# Side-chain substitutions in a minibinder against Csm4

The target is the CRISPR system Cms protein Csm4 from Thermotogaceae.

Target sequence: MIGVRLLVKMSFRSGFRVGRGNETDSTLPTIHSDTIYGAVVYHAFKWSEKAEDFARKLKVSSLLFVRGDRLLVPKPFLYNTYSLEEDDEESPKELKKASYVFLDKLADYRSIKEASGAVCKENPVEIVRIPRNSLDRITSSSNLYFVEVAFVKEGFTPAFLAEFPDEYEDLFKTAVKSLGDSGIGADSTYGYGLFNAEFENAPDFPEEGEYYLTLSLFVPSTEERAKINEGYYRIIKRRGVKHDEMKVKKELFYVQEGSVFPFKPEGRGVLKIEDYFVQTSPLCVAFGGDRK

Starting minibinder sequence: GDEDSKNGVSISLDEDLDLEIKNNGSGLSEKAVKIIVDFYTVLFDNEDADPEEIREAFKKMAERLEEALEDDDDPPPIDVSAILFS

Predicted complex (target, then binder):
Amino acid sequence: MIGVRLLVKMSFRSGFRVGRGNETDSTLPTIHSDTIYGAVVYHAFKWSEKAEDFARKLKVSSLLFVRGDRLLVPKPFLYNTYSLEEDDEESPKELKKASYVFLDKLADYRSIKEASGAVCKENPVEIVRIPRNSLDRITSSSNLYFVEVAFVKEGFTPAFLAEFPDEYEDLFKTAVKSLGDSGIGADSTYGYGLFNAEFENAPDFPEEGEYYLTLSLFVPSTEERAKINEGYYRIIKRRGVKHDEMKVKKELFYVQEGSVFPFKPEGRGVLKIEDYFVQTSPLCVAFGGDRK
Amino acid sequence: GDEDSKNGVSISLDEDLDLEIKNNGSGLSEKAVKIIVDFYTVLFDNEDADPEEIREAFKKMAERLEEALEDDDDPPPIDVSAILFS
Repeated sequence: MIGVRLLVKMSFRSGFRVGRGNETDSTLPTIHSDTIYGAVVYHAFKWSEKAEDFARKLKVSSLLFVRGDRLLVPKPFLYNTYSLEEDDEESPKELKKASYVFLDKLADYRSIKEASGAVCKENPVEIVRIPRNSLDRITSSSNLYFVEVAFVKEGFTPAFLAEFPDEYEDLFKTAVKSLGDSGIGADSTYGYGLFNAEFENAPDFPEEGEYYLTLSLFVPSTEERAKINEGYYRIIKRRGVKHDEMKVKKELFYVQEGSVFPFKPEGRGVLKIEDYFVQTSPLCVAFGGDRK
Repeated sequence: GDEDSKNGVSISLDEDLDLEIKNNGSGLSEKAVKIIVDFYTVLFDNEDADPEEIREAFKKMAERLEEALEDDDDPPPIDVSAILFS
């Protein structure tokens, strides 16, 4: 199967709101790959009878960012390598606060000094509390409450990576443009989650290396689960909302993007749960070791 | 949280049923690894994760880890207090 890998730039017209699963007034400062995947697939089904085959062969990353011409990827959870031991107070603080690293500096992620030079020191997203009013029909009073909105800071462009068979390039682009017009996440009626899409070929990544950084959520296979502690990882629970239906998806556990393994995570492919599809296999970038 | 959590695994399940697992990849004994992997089997093999099954498996993992740490003459690589609902 001949595949295509695209970088999709999502220029939000305002901010975005993606729920934390257990709160209605908060937002995440990122969009996990499960939300992106579900939204793209939902829109693909509006445009093609082949959308199921496309869904089974689509992989996306979680939200990434571009600054200038440089792609930012999730900061590796590589805390206990001998090269990342703390020996400079100022450098470790910036390293701990950063959420993203420059892809073109990922090979330098081998010592505290080099890792501190690889991080993006400014977080690309600011969460802003925005007041809203509601009328309480029981008390007959106006209630002031706040919702969080995630805004992308000046100089950053939100993006994600996608891989799929080349025969689906037109469907993919149509689905993403359709999604941008309807909005990803919550509150599209307030203008949140609406975006203009631009498509580029993805930058080259190392495909082989000492370590593999995950760019998506994934569900490990049985074999991978047995060796999961060879890596540096976090596991999170996701209780998403079915796109456009405001109904809760079944809860699943994922290894989070930003995890690092000495083997290439493959996951369990695309699963069908009830009436929706789930991406369990991550996109990855190799780093470390001898590469040319 | 602990400043500079470079040792072992941090596992917590809060009252609101949010589960957070962080692993820094350091120092786990083979026995502790097997106990944790058994718990992960419940998490990842269940496409519609049952909250009661997860709570039972978490409790069992916490008990097994506590026993394993009592018999260990090396410092434990896991924060035991973060495993319990307290």

All structures and binding outcomes described here are predicted by computation, and none has been measured.

## The binder's loops and the surface around target Tyr233

In the first step, K6H is predicted to be inconsequential for binding. Binder Lys6 lies in a loop and has no lasting contact with the target, whereas histidine rests against target Ser83. This extra contact brings no evident advantage, so the starting design remains the reference, the best design so far, on which the next step is built.

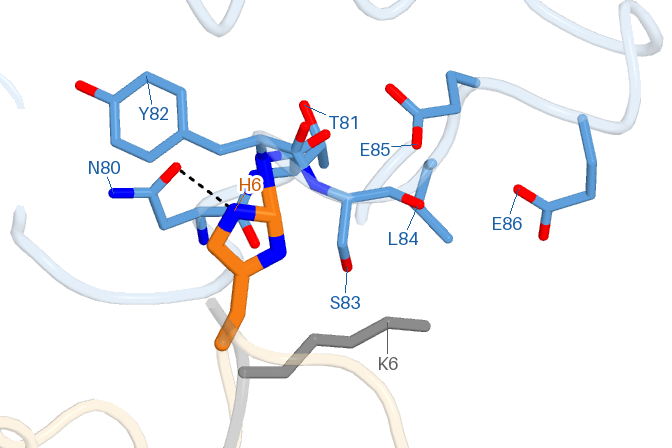
Binder substitution K6H, with the old side chain in gray, the new one in orange and target residues Asn80 to Glu86 in blue. In every panel, a dashed line is a polar contact in that particular model; the text follows the consensus of the predictions, so the two can differ.

Following N23G, the modelled complex shows improved binding. Binder Asn23, just beyond the second strand, hydrogen-bonds to target Asn229 and Tyr233 and lies against the latter. Glycine keeps only the backbone bond to Tyr233, but binder Asn24 now meets target Tyr232, and binder Gly25 pairs with the backbone of target Asn229. The small, flexible residue probably lets the loop settle more closely. N23G is carried forward.

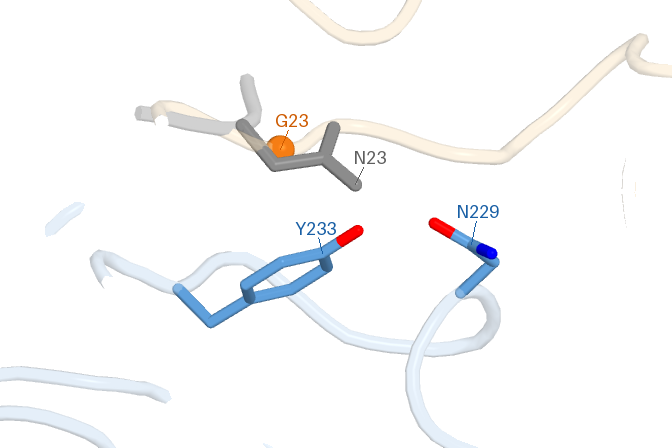
Binder substitution N23G beside target Asn229 and Tyr233.

Once N7H/Y40K/I54S is in the sequence, affinity is expected to be much lower. Tyr40, in the binder's first helix, sits against target Ile228, Tyr233 and Ile235 and hydrogen-bonds to Tyr233. Lysine keeps these partners and adds hydrogen bonds, but a charged chain may suit this largely nonpolar patch less well than a ring. Binder Ser54, in the second helix, only grazes target Phe253, against which isoleucine fitted, and binder His7 loses a hydrogen bond to target Asn80. The binder also shifts, and the cost cannot be assigned to one substitution.

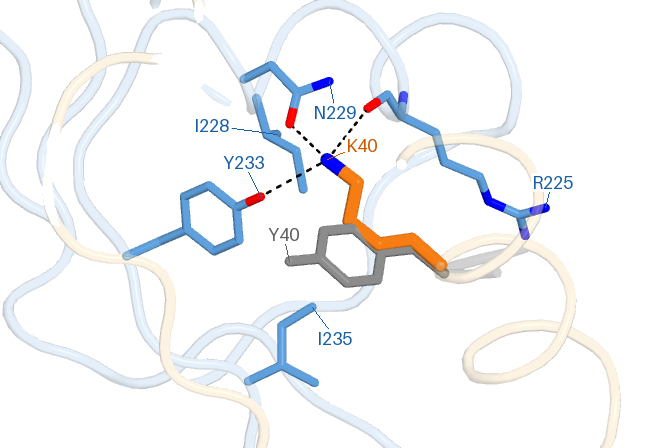
Binder substitution Y40K among target Arg225, Ile228, Asn229, Tyr233 and Ile235.

With V9Y/N24F/Y40W in place, predicted binding is far weaker than for the reference. Binder Trp40 covers the same patch as tyrosine but lacks the hydrogen bond to target Tyr233. Binder Phe24 gains contact with target Asn80 and Tyr82, while position 9, in the first strand, stays at the margin. The binder moves, and its Leu19 and Ile21 leave target Phe253 and Ile235, respectively. The added bulk may be hard to accommodate, and the reference is retained.

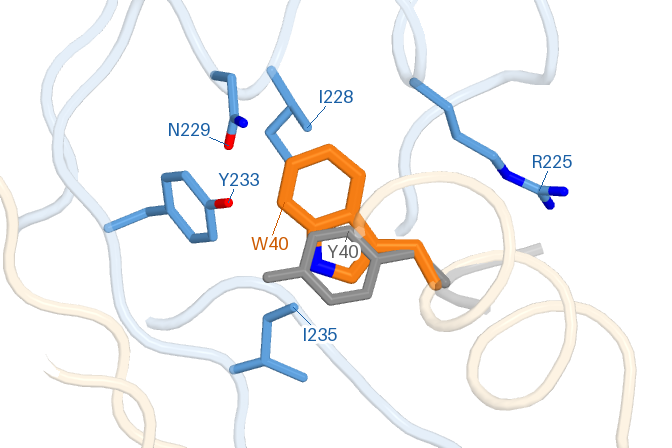
Binder substitution Y40W with target Ile228, Tyr233, Ile235 and their neighbours.

The binder is next changed by N7D, with no net effect on predicted binding. Aspartate gives up the hydrogen bond between binder Asn7 and target Asn80, and it is not kept. That bond appears dispensable, which suggests that the cost of N7H/Y40K/I54S lies mainly at position 40, position 54 or both.

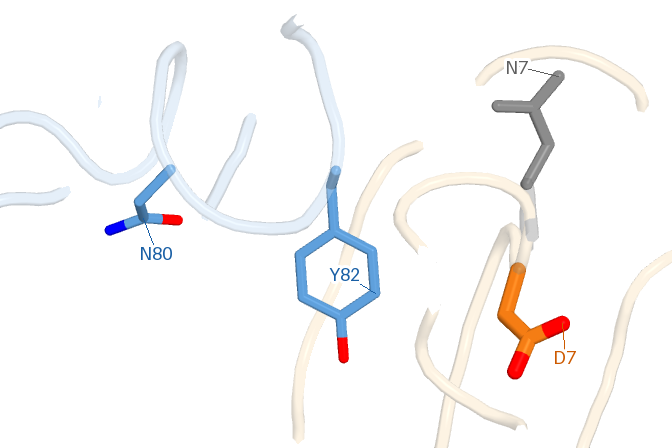
Binder substitution N7D near target Asn80 and Tyr82.

## The first helix and its flanking loops

For binding to the target, V33T is predicted to be beneficial. Valine and threonine at this position in the first helix both merely brush target Ala226 and Asn229, so local contacts do not explain the gain. Elsewhere, binder Asp4 forms a salt bridge with target Arg234, binder Asp48 bonds to the backbone of target Glu251, and binder Gly25 switches its backbone partner from target Asn229 to Gly231. V33T joins N23G in the reference.

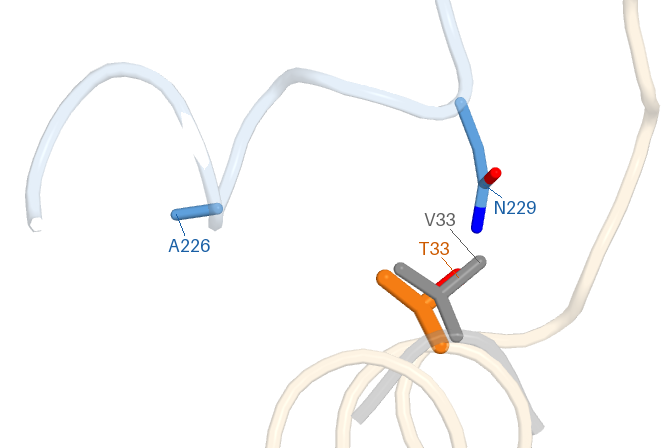
Binder substitution V33T opposite target Ala226 and Asn229.

Following D2E/N24S/V37K, the computed complex shows impaired binding. Binder Glu2 loses the salt bridge that aspartate made with target Lys96, and binder Ser24 loses a hydrogen bond to target Arg234. In the helix, Lys37 keeps valine's contact with target Arg225 and also reaches Ala226, but it sets a positive charge beside an arginine. Salt bridges from binder Asp4 and Asp48 disappear too. Poorer charge pairing is a plausible cause, and the set is dropped.

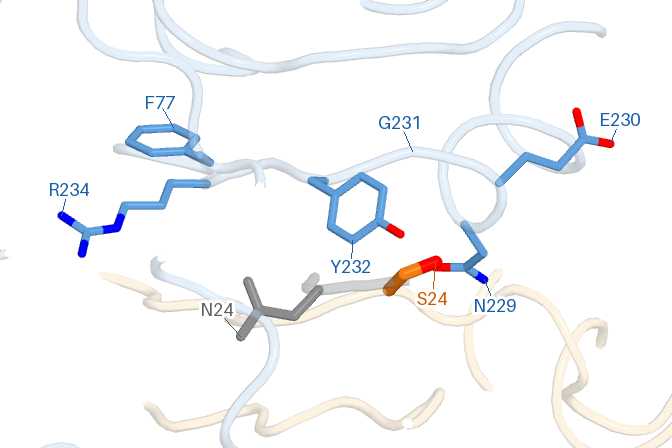
Binder substitution N24S with target Phe77, Asn229 to Tyr232, and Arg234.

Once L28T/F44Y/E47V is introduced, affinity is expected to fall sharply. Binder Phe44, in the first helix, nestles among target Val219, Pro220, Arg225, Ile235, Phe253, Tyr254 and Val255. Tyrosine loses Tyr254 and Val255, perhaps because its hydroxyl fits poorly in this mostly hydrophobic pocket. In the following loop, binder Val47 trades target Ile273 for Lys250 and a backbone bond to Glu251, while binder position 28 remains peripheral. F44Y is a likely contributor, although it is not tested alone, and the reference stands.

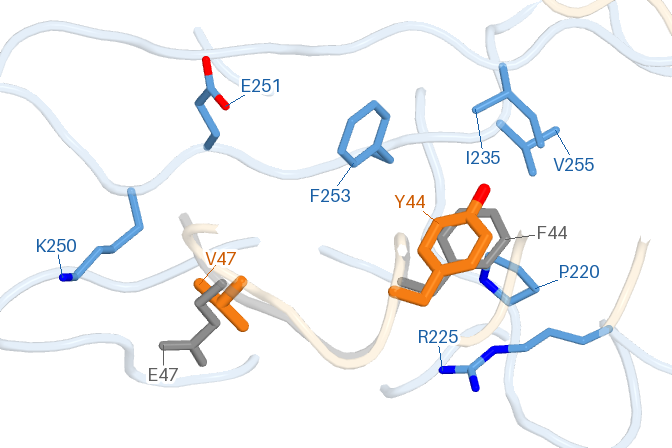
Binder substitutions F44Y and E47V with target Pro220, Arg225, Ile235, Lys250, Glu251, Phe253 and Val255.

With S5Y/G23M/E47D in place, modelled binding is much weaker than for the reference. Binder Met23 restores side-chain contact with target Asn229 and Tyr233, at a position where removing the side chain had helped. Binder Asp47, shorter than glutamate, no longer lies firmly against target Leu252 and Ile273, and position 5 hardly engages the target in either form. Binder Phe44 also loses target Val255. The result fits a preference for glycine at position 23 without isolating it, and none of the three is kept.

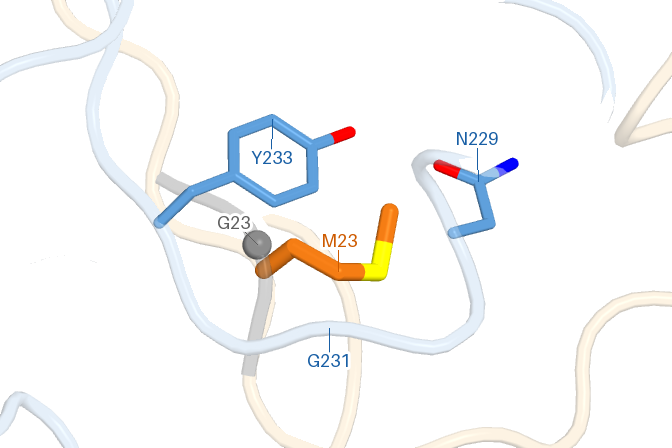
Binder substitution G23M beside target Asn229, Gly231 and Tyr233.

The binder is then changed by F44L alone, and a large predicted impairment follows. Of the pocket that encloses phenylalanine, leucine reaches only target Arg225 and Phe253. The binder repositions, and its Ile21 loses backbone pairing with target Ile235. New salt bridges from binder Asp16 and Asp18 do not compensate. Hydrophobicity alone therefore seems insufficient here, and the pocket probably needs the breadth of an aromatic ring. Phe44 stays.

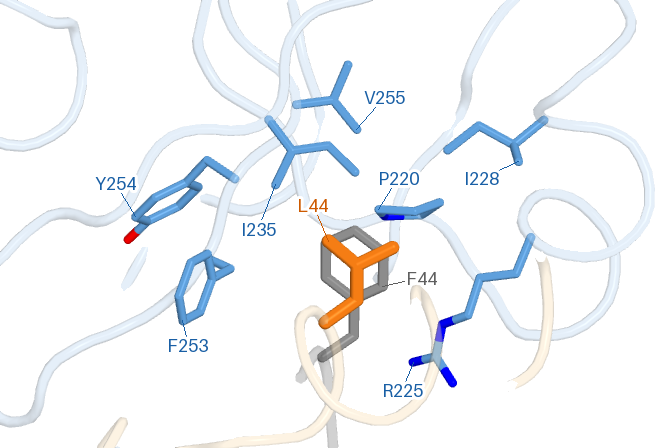
Binder substitution F44L among target Pro220, Arg225, Ile228, Ile235 and Phe253 to Val255.

## The second strand and the loops facing target Asn229 and Lys250

For binding to the target, D18E/T41D/E47P is computed to be beneficial. In the binder's second strand, Asp18 scarcely reaches target Lys237, whereas the longer glutamate bonds to that residue's backbone, lies along target Ile236 and forms a salt bridge with target Arg20. Binder Asp41 turns a glancing contact with target Arg225 into a salt bridge, and binder Pro47 rests on target Lys250 and Leu252. The binder shifts so that its Leu19 replaces Ile21 as the backbone partner of target Ile235. Better matching of acidic to basic residues may underlie the gain, but the credit belongs to the set, and all three enter the reference.

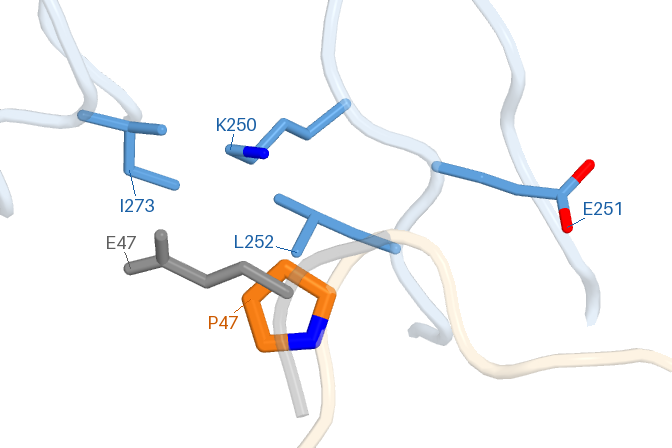
Binder substitution E47P with target Lys250, Glu251, Leu252 and Ile273.

Following A49H, the complex shows poorer predicted binding. Binder Ala49, in the loop after the first helix, only skims target Glu251, while histidine leans on target Phe253. Meanwhile, binder Glu18 loses its contact with target Ile236 and its bond to the Lys237 backbone. Several binder side chains already surround Phe253, so another ring may disturb their fit. Alanine is retained.

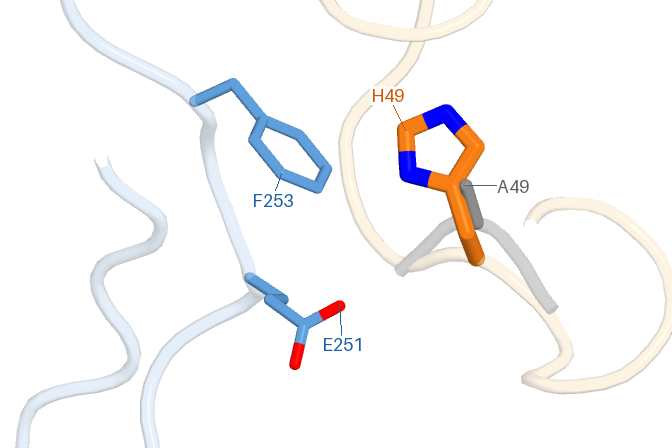
Binder substitution A49H near target Glu251 and Phe253.

Once E18Y/E20Y/Y40Q is in the sequence, affinity is expected to be far lower. The binder cannot be placed reliably on the target, so its new contacts are unknown. In the reference, binder Glu18 and Glu20 form salt bridges with target Arg20 and Arg234, and binder Tyr40 covers the patch around target Tyr233. Removing both charges and the ring plausibly undermines strand and helix together. The set is discarded.

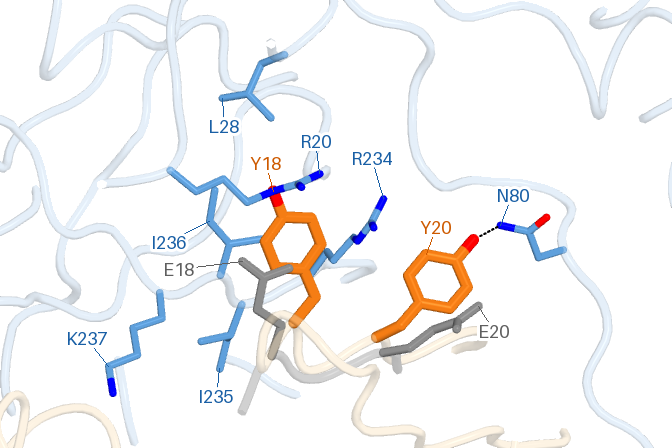
Binder substitutions E18Y and E20Y with target residues including Arg20 and Arg234 to Lys237.

With K22E/S26V/D48G in place, predicted binding is about the same as for the reference. Binder Glu22 gains a salt bridge with target Arg234, whereas lysine made only faint contacts. Binder Gly48 surrenders the salt bridge to target Lys250 but keeps its backbone bond to Glu251, and binder Val26 loses backbone pairing with target Asn229. The binder shifts, returning its Ile21 to target Ile235 and parting its Glu18 from target Arg20. Gains and losses may cancel, and the reference is unchanged.

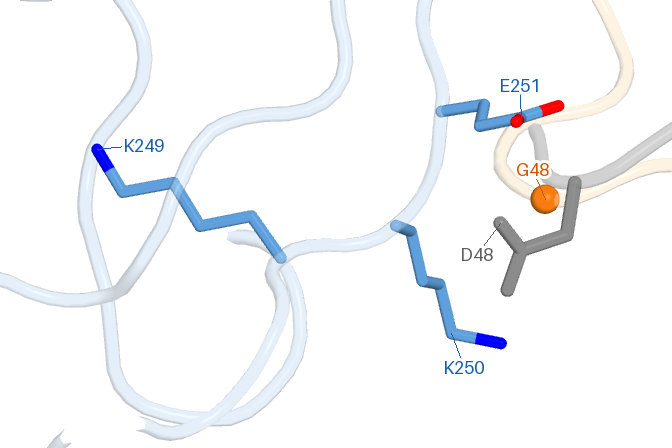
Binder substitution D48G beside target Lys249, Lys250 and Glu251.

When the binder is changed by S26V alone, no net effect on binding is predicted. The loop again loses its bond from position 26 to target Asn229, and the strand shifts in a similar way, with binder Glu18 exchanging its salt bridge to target Arg20 for one to Lys237. S26V is thus enough to produce such a shift, and the strand seems to have two comparable arrangements. Serine is kept.

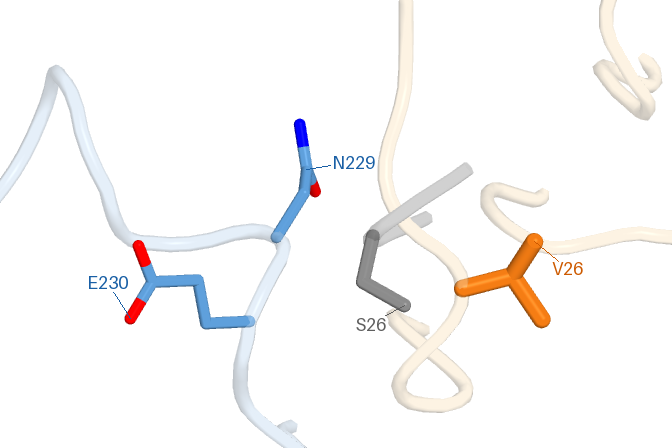
Binder substitution S26V next to target Asn229 and Glu230.

For binding to the target, G8V/L17F/E18M is predicted to be harmful. Binder Met18 still lies along target Ile236 but forms neither the salt bridge to Arg20 nor the bond to the Lys237 backbone. Binder Phe17 keeps leucine's contact with target Phe253 and adds Lys237, while binder Val8, in a loop, loses a faint contact with target Tyr82. Backbone bonds involving binder Asp16 and Gly25 are also lost. Removing a charge from this basic surface may contribute, though the effects are not separated, and the set is not adopted.

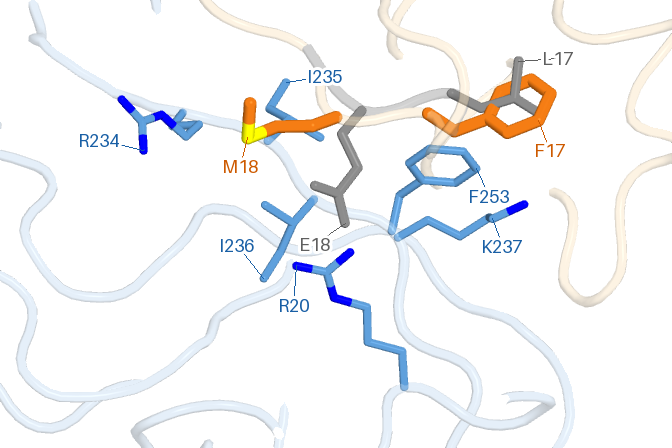
Binder substitutions E18M and L17F with target Arg20, Arg234 to Lys237, and Phe253.

## The interface as a whole

The best design overall carries D18E/N23G/V33T/T41D/E47P. Its interface is modelled with confidence, and it is predicted to bind far better than the starting design.

Final minibinder sequence: GDEDSKNGVSISLDEDLELEIKGNGSGLSEKATKIIVDFYDVLFDNPDADPEEIREAFKKMAERLEEALEDDDDPPPIDVSAILFS

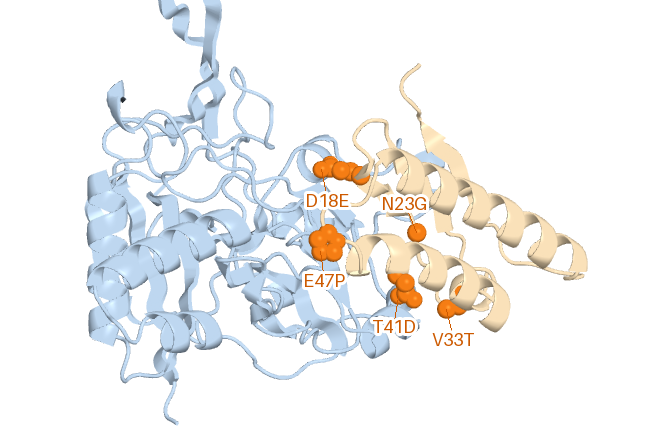
The final complex, with the target in pale blue, the binder in pale orange and the side chains that differ from the start as orange spheres.

The predictions favor a binder anchored by two aromatic residues on its first helix. Phe44 fills the pocket lined by target Val219, Pro220, Ile235 and Phe253 to Val255, where leucine is a poor replacement and tyrosine probably is too. Binder Tyr40 combines packing on target Ile228, Tyr233 and Ile235 with a hydrogen bond. Every design that replaces it fares much worse, although each carries other substitutions. Binder Leu17, Leu43 and Ile54 complete the nonpolar cover of target Phe253.

Around this core, the predictions favor a strand that pairs with the backbone of target Ile235, together with acidic side chains facing the target's basic ones. Binder Glu18 meets target Arg20 or Lys237, binder Glu20 meets target Arg234, and binder Asp41 and Asp45 meet target Arg225. Glycine is preferred at binder position 23 and threonine at 33, while proline at 47 belongs to a favorable set. The changes to avoid are altering either aromatic anchor, placing histidine at 49 and, less certainly, removing the strand's negative charges or setting a lysine beside target Arg225. The single substitutions tried at binder positions 6, 7 and 26 make little predicted difference, so a contact gained or lost at the rim is not enough to judge a design.